# Reading Side-Chain Swaps in a Protogenin Minibinder

The starting design is a 92-residue helical minibinder that rests its first and third helices against a fibronectin type-III domain of human Protogenin. All structures here are computed rather than measured, so read every effect on binding as a prediction.

Target sequence: PLRPPEISLTSRSPTDILISWLPIPAKYRRGQVVLYRLSFRLSTENSIQVLELPGTTHEYLLEGLKPDSVYLVRITAATRVGLGESSVWTSHRTPKA

Starting design: SVEETLRRFRARLPYITNNLGDEEAYHELRRILAEIERGERRLRRLGASGRYFTPQEYEDLAEDFRQIREFAEAHLAVRAESRAEARAAAAQ

This is the structural model for those sequences.
């Protein structure tokens, strides 16, 4: 099964998170990943937001977030045969305003 | 091997960016960028010999190093900005 990439989370301001990940090795990339599913939520809320991104994507800037708040993020890669394994939830605290 | 080296970078970079504070991450990113550059030079030497890689294998590995370098450079830039801002604030 396709393993999820390990994501990196960093903030450039108190209200955003840059989510980034390294692409899988080039020898496996052709036809391998058709999209990524990015899921996130505020740690104090159960509501999960989901985005689907092209398979060529390796970063995404989440904007409009609350300052000084813990967010949980995970990513799943999909191939032509379906979604692979989801990553573990990774936590990140946005900076104080 | 070159592939093992790349696998190690793929593990180390997310660890650095997720687990270290900005100052420590800045220094670790500078260090790993030096290691990446050395790996790139090694790949070029081995590729020039013609003995280790088909042209496609070489191009794939070169692309992998490029992606890893770009990732490290982007995250270094973020930390450099944070560091400069903190130093400016402390000077006030």
């Amino acid at each position: 099964p396709l393993r999820p990439p390990e994501i990196s989370l960093t903030s450039r301001s108190p209200t955003d998170i840059l989510i980034s990940w390294l692409p899988i090795p080039a020898k496996y990339r052709r036809g391998q990943v058709v999209l990524y599913r990015l899921s996130f939520r505020l740690s104090t809320e159960n509501s999960i937001q989901v985005l689907e991104l092209p398979g060529t994507t390796h970063e995404y800037l989440l904007e409009g977030l609350k300052p000084d708040s813990v967010y949980l993020v995970r990513i799943t890669a999909a191939t032509r045969v379906g979604l692979g394994e989801s990553s573990v939830w990774t936590s990140h605290r946005t900076p104080k305003a | 091997s070159v592939e093992e080296t790349l696998r190690r970078f793929r593990a180390r970079l997310p660890y650095i960016t997720n687990n270290l504070g900005d100052e420590e991450a800045y220094h670790e990113l500078r260090r790993i960028l030096a290691e990446i550059e050395r790996g790139e030079r090694r790949l070029r030497r081995l590729g020039a010999s013609g003995r280790y890689f088909t042209p496609q294998e070489y191009e794939d590995l070169a692309e992998d190093f490029r992606q890893i370098r770009e990732f490290a450079e982007a995250h270094l830039a973020v930390r450099a900005e944070s560091r400069a801002e903190a130093r400016a604030a402390a000077a006030q």

Helix 1 meets the target strand running from E6 to T10, while helix 3 crosses the strand carrying S20, W21 and L22. Both reach the target loop and short helix spanning P23 to R29. Each new design is compared with the best one so far, called the working design.

## H75L

Q: Binder H75, on helix 3, lies against target T10 and hydrogen-bonds to target S20. Is H75L a predicted gain, loss or neutral change for binding?

A: A large predicted loss. The binder no longer has a reliable placement. Leucine cannot hydrogen-bond to serine, which probably makes it a poor match for this polar patch.

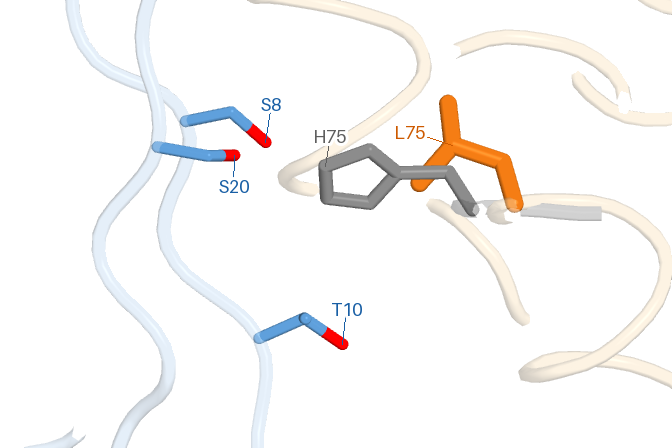
H75L is overlaid on the earlier pose near target S8, T10 and S20, with the old side chain gray, the new one orange and target residues blue. Dashes in these pictures mark polar contacts in a single prediction; the discussion ignores those that don't recur across predictions.

## N18E

Q: Binder N18, on helix 1, hydrogen-bonds to the backbone of target I7 and L9. Does N18E outperform the working design at binding?

A: No, it is predicted to underperform, and its position is uncertain. An amide can both donate and accept hydrogen bonds, whereas glutamate only accepts, so the backbone pairing likely suffers.

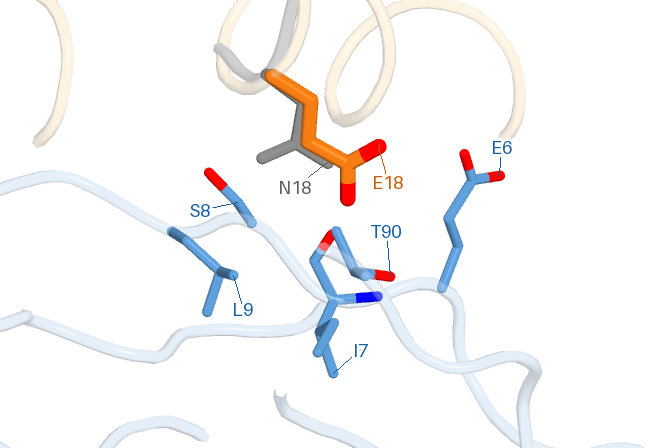
N18E is overlaid on the earlier pose beside target I7, S8 and L9.

## P14N, Q67W and F71N

Q: Binder P14 on helix 1 touches target E6. On helix 3, Q67 meets target P23, and F71 covers target S8, S20, W21 and L22. Do P14N, Q67W and F71N together hurt binding?

A: Yes, predicted binding falls sharply, and no dependable complex emerges. Losing the broad aromatic contact is a plausible cause, but the three effects cannot be separated.

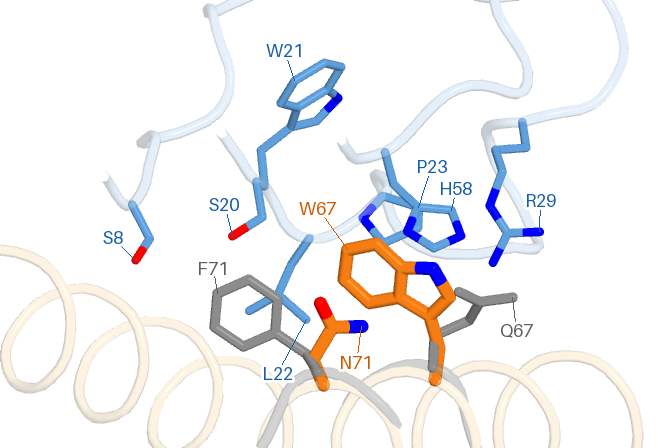
F71N and Q67W are overlaid on the earlier pose near target S8 and S20 through P23.

## E63R

Q: Binder E63, on helix 3, only grazes target A26 and R29. How would you label E63R for predicted binding: gain, loss or neutral?

A: A loss, with the modelled placement left in doubt. The swap reverses a charge near target R29, so repulsion between arginines is a reasonable guess.

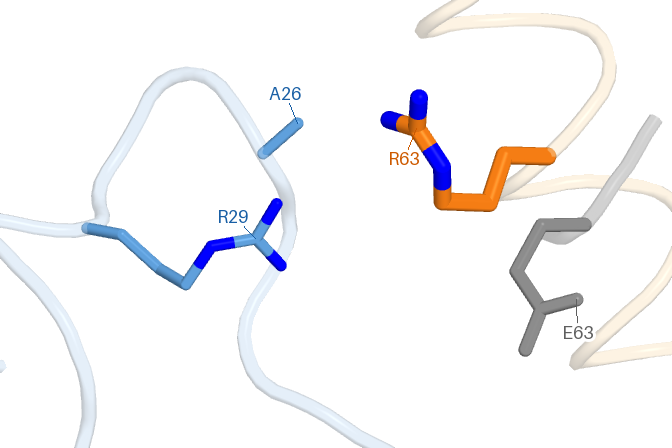
E63R is shown with target A26 and R29.

## E3W, D60M and H75Y

Q: Binder E3 on helix 1 forms a salt bridge with target K27. On helix 3, D60 contacts target A26 and K27, and H75 meets target T10 and S20. Does combining E3W, D60M and H75Y beat the working design?

A: No, it is predicted to bind far worse, with no clear docking position. Removing acids near target K27 and enlarging the histidine could both contribute.

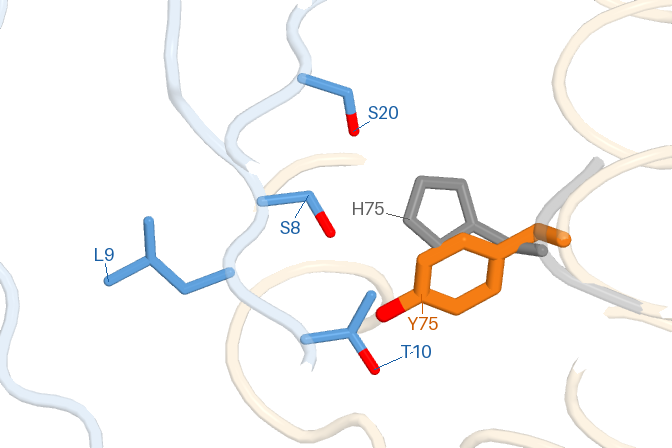
H75Y is overlaid on the earlier pose near target S8, T10 and S20.

## R10Y

Q: Binder R10, on helix 1, rests against target L22 and P25. Does R10Y hurt binding?

A: Yes, it hurts predicted binding badly, and the binder cannot be placed with confidence. A rigid ring may fit this surface less well than arginine's long, flexible chain.

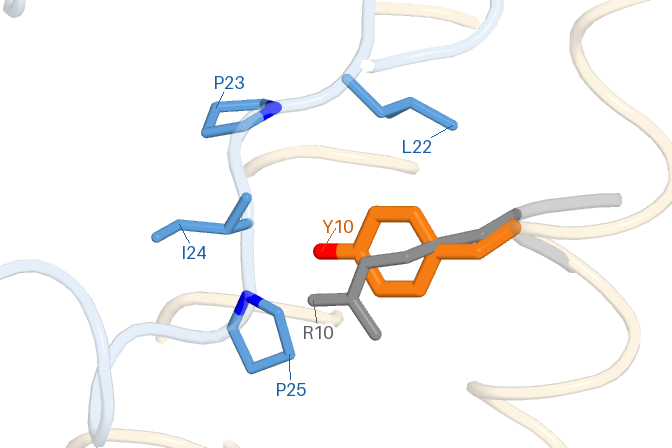
R10Y is overlaid on the earlier pose beside target L22 through P25.

## A74R

Q: Binder A74, on helix 3, makes no lasting contact with the target. Is A74R a gain, a loss or neutral for binding?

A: A predicted gain, and the swap joins the working design. R74 forms a salt bridge with target E59, suggesting that its length and charge recruit a partner beyond alanine's reach. Elsewhere, binder Q56 settles against target R30, and binder E63 against target A26.

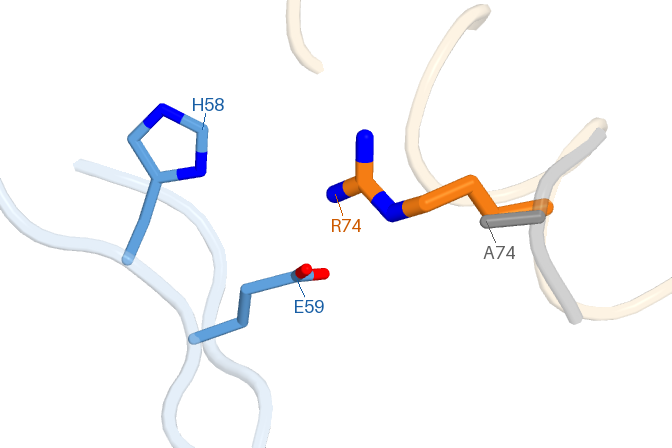
A74R is shown with target H58 and E59.

## E3K

Q: Binder E3, on helix 1, pairs with the positive charge of target K27. Does E3K outperform the working design?

A: No, its predicted binding is weaker. K3 now sits close to target K27, probably replacing attraction with repulsion.

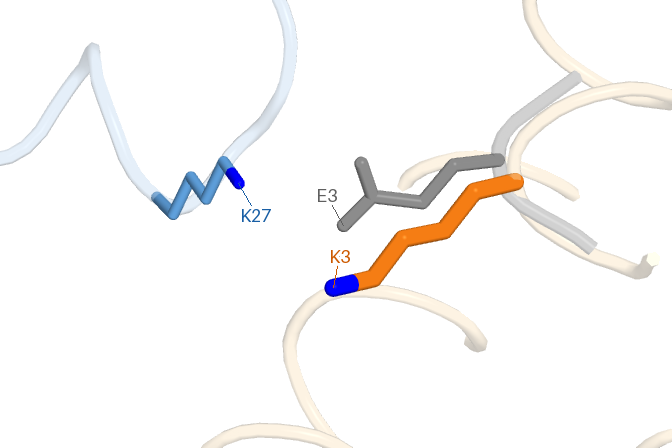
E3K is shown with target K27.

## V78K

Q: Binder V78, on helix 3, just brushes target T10. Does V78K hurt binding?

A: Yes, predicted binding suffers. K78 contacts target L18 and forms a salt bridge with target E59. Binder N18 gains contact with target S8, while binder I68 loses target L22. The added contacts do not explain the decline, though lysine may compete with binder R74 for the same acid.

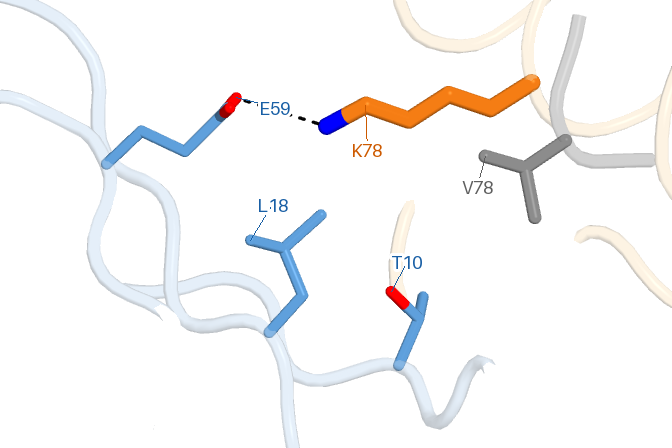
V78K is shown with target T10, L18 and E59.

## V78L

Q: Binder V78 remains in place, scarcely reaching target T10. Would you call V78L a gain, a loss or neutral?

A: A gain in predicted binding, so it is carried forward with A74R. L78 lies against target L18, plausibly supplying hydrophobic contact without lysine's charge. Binder H75 also gains a hydrogen bond to target S8, although binder R74 now sits near the similarly charged target R12.

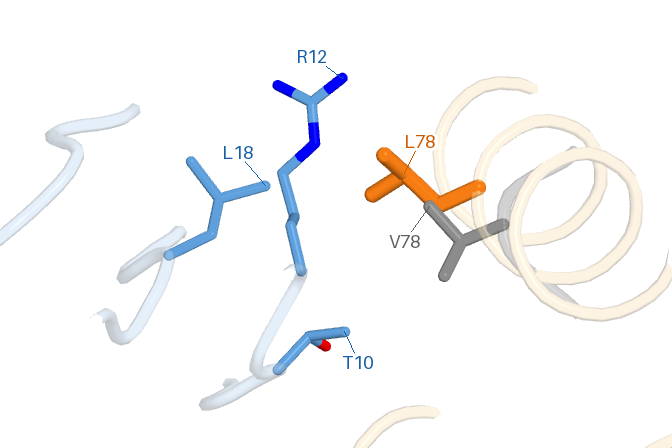
V78L is shown with target T10, R12 and L18.

## R10Y alongside A74R and V78L

Q: Binder R10 still lies across target L22 and P25. With A74R and V78L present, does R10Y outperform the working design?

A: No, it is expected to bind less well. Y10 keeps both contacts, but binder E3 loses its salt bridge with target K27. The ring may subtly change how helix 1 sits, costing an interaction two turns away.

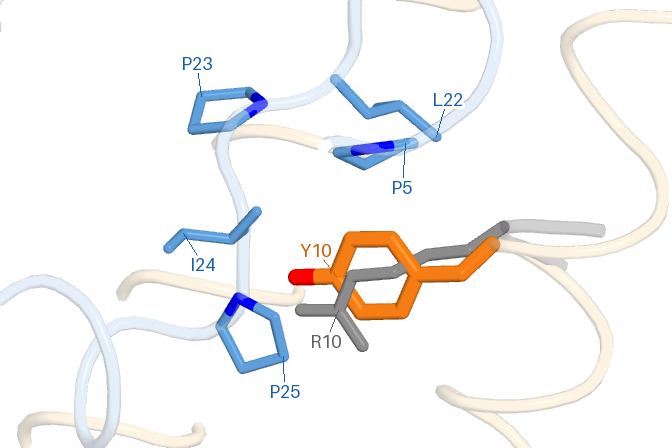
R10Y is shown with target P5 and L22 through P25.

## P14I, E73R and A86R

Q: Binder P14 on helix 1 touches target E6, while binder E73 and A86 on helix 3 have no consistent partners. Do P14I, E73R and A86R hurt binding?

A: No, they help predicted binding, and all three enter the working design. I14 contacts target E6 and L22, and binder E3 adds packing against target K27. Binder D60 loses a salt bridge to target R30, and binder H75 its bond to target S8. Isoleucine may pack better and favor the helix more than proline does, but the arginines could also contribute.

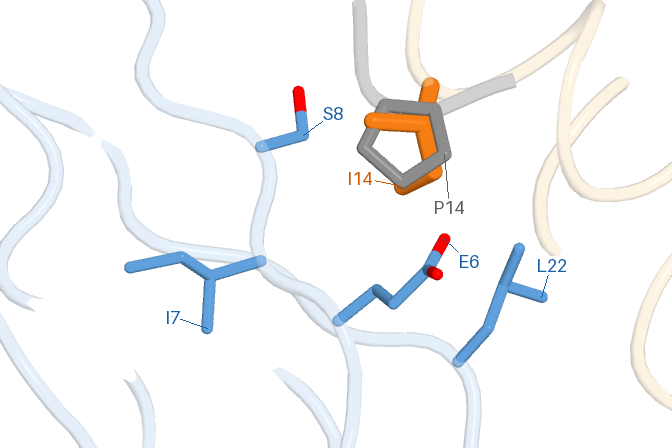
P14I is shown with target E6, I7, S8 and L22.

## F71M

Q: The ring of binder F71, on helix 3, spans target S8, S20, W21 and L22. Is F71M a gain, a loss or neutral?

A: Neutral for predicted binding, and F71 stays. Methionine retains only target S20 and L22. Meanwhile, binder R10 gains a salt bridge to target E6 and a hydrogen bond to the backbone of target P23, and binder H75 presses against target S20. These additions may offset the smaller footprint.

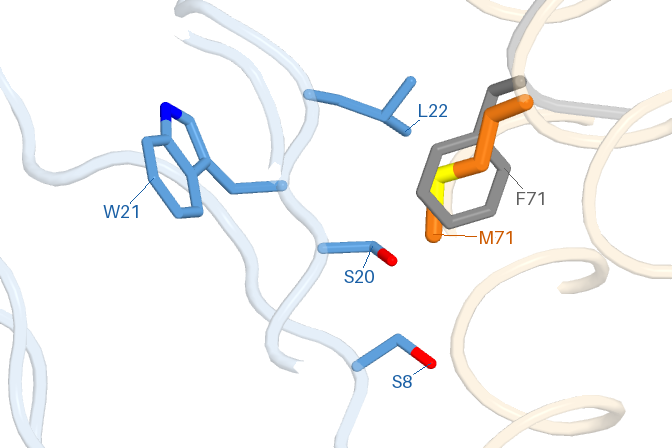
F71M is shown with target S8, S20, W21 and L22.

## I14A

Q: Binder I14, on helix 1, nestles against target E6 and L22. Does I14A outperform the working design?

A: No, it is predicted to underperform. A14 only skims target E6 and I7, and binder E3 loses its packing against target K27. Because alanine suits helices well, the result suggests that side-chain bulk matters here.

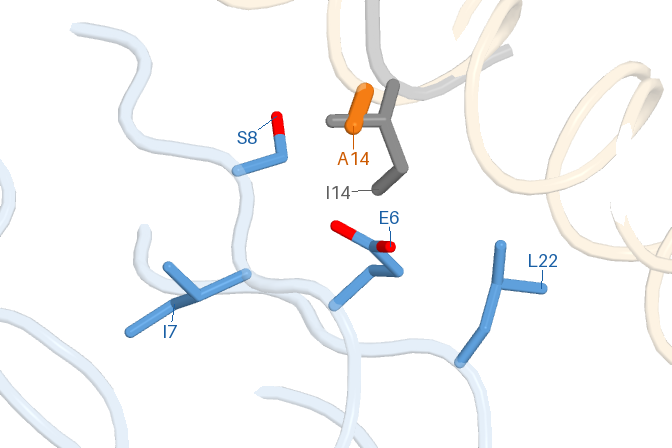
I14A is shown with target E6, I7, S8 and L22.

## Q67S

Q: Binder Q67, on helix 3, leans on target P23. Does Q67S hurt binding?

A: No, predicted binding is essentially unchanged, and Q67 is kept. Serine still touches target P23, so this contact apparently does not require glutamine's length.

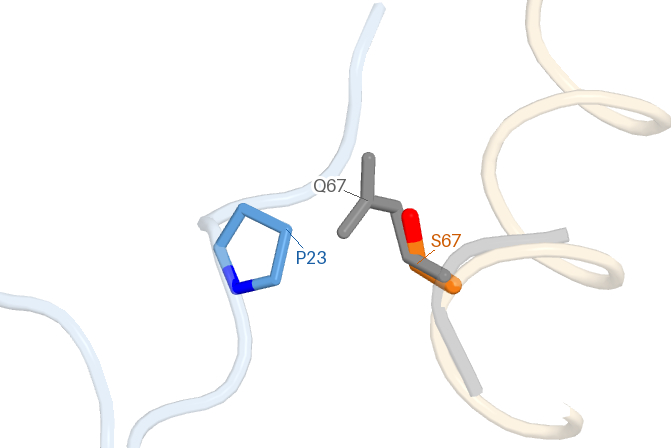
Q67S is shown with target P23.

## E3D, L13R and R79Y

Q: On binder helix 1, E3 packs and pairs charges with target K27, and L13 contacts target L22. On helix 3, R79 now only brushes target T10. Do E3D, L13R and R79Y amount to a gain, a loss or no change?

A: A large loss in predicted binding, leaving no trustworthy arrangement. The shorter acid may struggle to reach its partner, and arginine may suit the hydrophobic contact poorly, but no swap is tested alone.

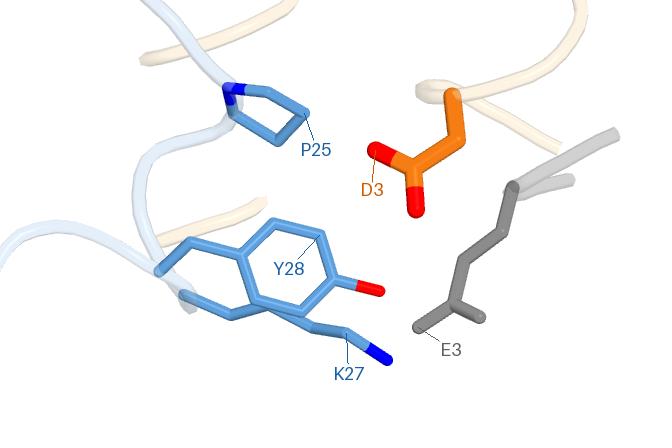
E3D is overlaid on the earlier pose near target P25, K27 and Y28.

## I14F, T17Y and E81K

Q: On binder helix 1, I14 touches target E6 and L22, and T17 hydrogen-bonds to target S8. Binder E81, on helix 3, has no stable contact. Does combining I14F, T17Y and E81K outperform the working design?

A: No, predicted binding is far weaker, and the placement is unresolved. Two aromatic rings may crowd the target strand, although their share of the loss is unknown.

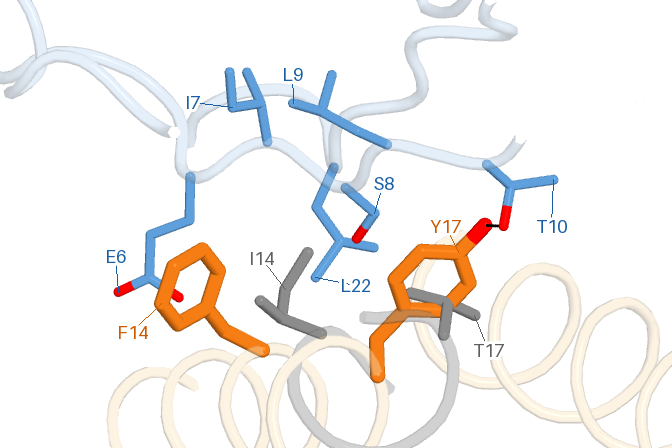
I14F and T17Y are shown with target E6 through T10 and L22.

## I14V, D64F and I68F

Q: Binder I14 on helix 1 meets target E6 and L22. On helix 3, D64 touches target P25 and hydrogen-bonds to the backbone of target A26, while I68 contacts target L22. Do I14V, D64F and I68F hurt binding?

A: Yes, predicted binding drops steeply, and the binder shifts. V14 keeps only target E6, F64 touches target P23 and P25 without the hydrogen bond, and F68 still meets target L22. Binder E3 loses both interactions with target K27, and binder D60 leaves target A26. Added bulk may push the binder away from its polar anchors.

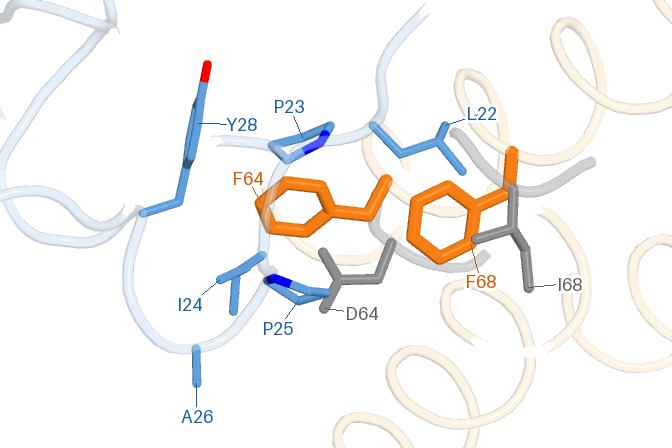
D64F and I68F are shown with target L22 through A26.

## D60V, D64I and L78Y

Q: On binder helix 3, D60 touches target A26, D64 holds target P25 and the A26 backbone, and L78 now lightly meets target R12 and L18. Are D60V, D64I and L78Y together a gain, a loss or neutral?

A: A large predicted loss, with no convincing bound position. Removing two acids beside a positive patch, along with a backbone hydrogen bond, is a possible explanation, though tyrosine may also interfere.

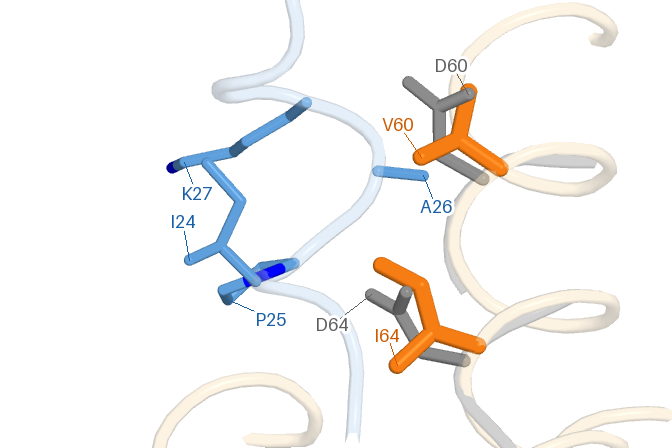
D64I and D60V are overlaid on the earlier pose near target I24 through K27.

## What this target wants

The best design overall carries P14I, E73R, A74R, V78L and A86R. It is predicted to bind far better than the start, and its interface is modelled with confidence.

Final design: SVEETLRRFRARLIYITNNLGDEEAYHELRRILAEIERGERRLRRLGASGRYFTPQEYEDLAEDFRQIREFARRHLALRAESRAERRAAAAQ

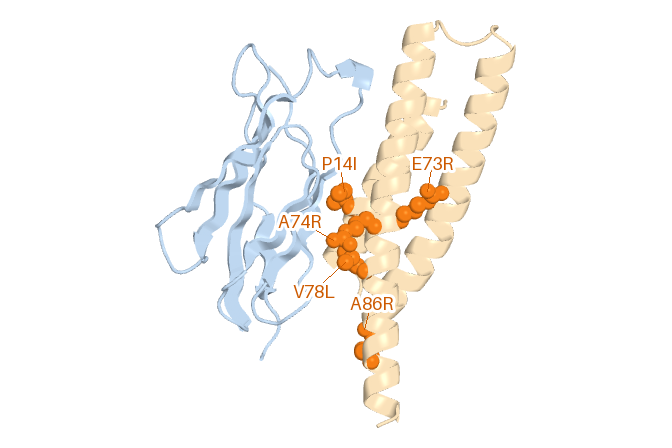
The final complex shows the target in pale blue and the binder in pale orange, with side chains that differ from the start as orange spheres.

The predictions favor a hydrophobic center around target L22, formed by binder L13, I14, I68 and F71 and flanked by R10. Position 14 prefers isoleucine to alanine, position 71 accepts methionine, and nearby position 67 tolerates serine.

Around that center, they favor hydrogen bonds from binder T17 to target S8, N18 to the target's I7 and L9 backbone, D64 to its A26 backbone, and H75 to its S20. Acids at binder positions 3, 60, 63 and 64 suit the region around target K27 and R29. At the other end, binder R74 pairs with target E59, and position 78 does better with leucine than with valine or lysine.

The predictions argue against positive charge at binder positions 3 and 63, tyrosine at 10, glutamate at 18 and leucine at 75. Combined swaps also suggest caution with aromatic rings at 14 and 17, arginine at 13, and hydrophobic replacements for the interface acids.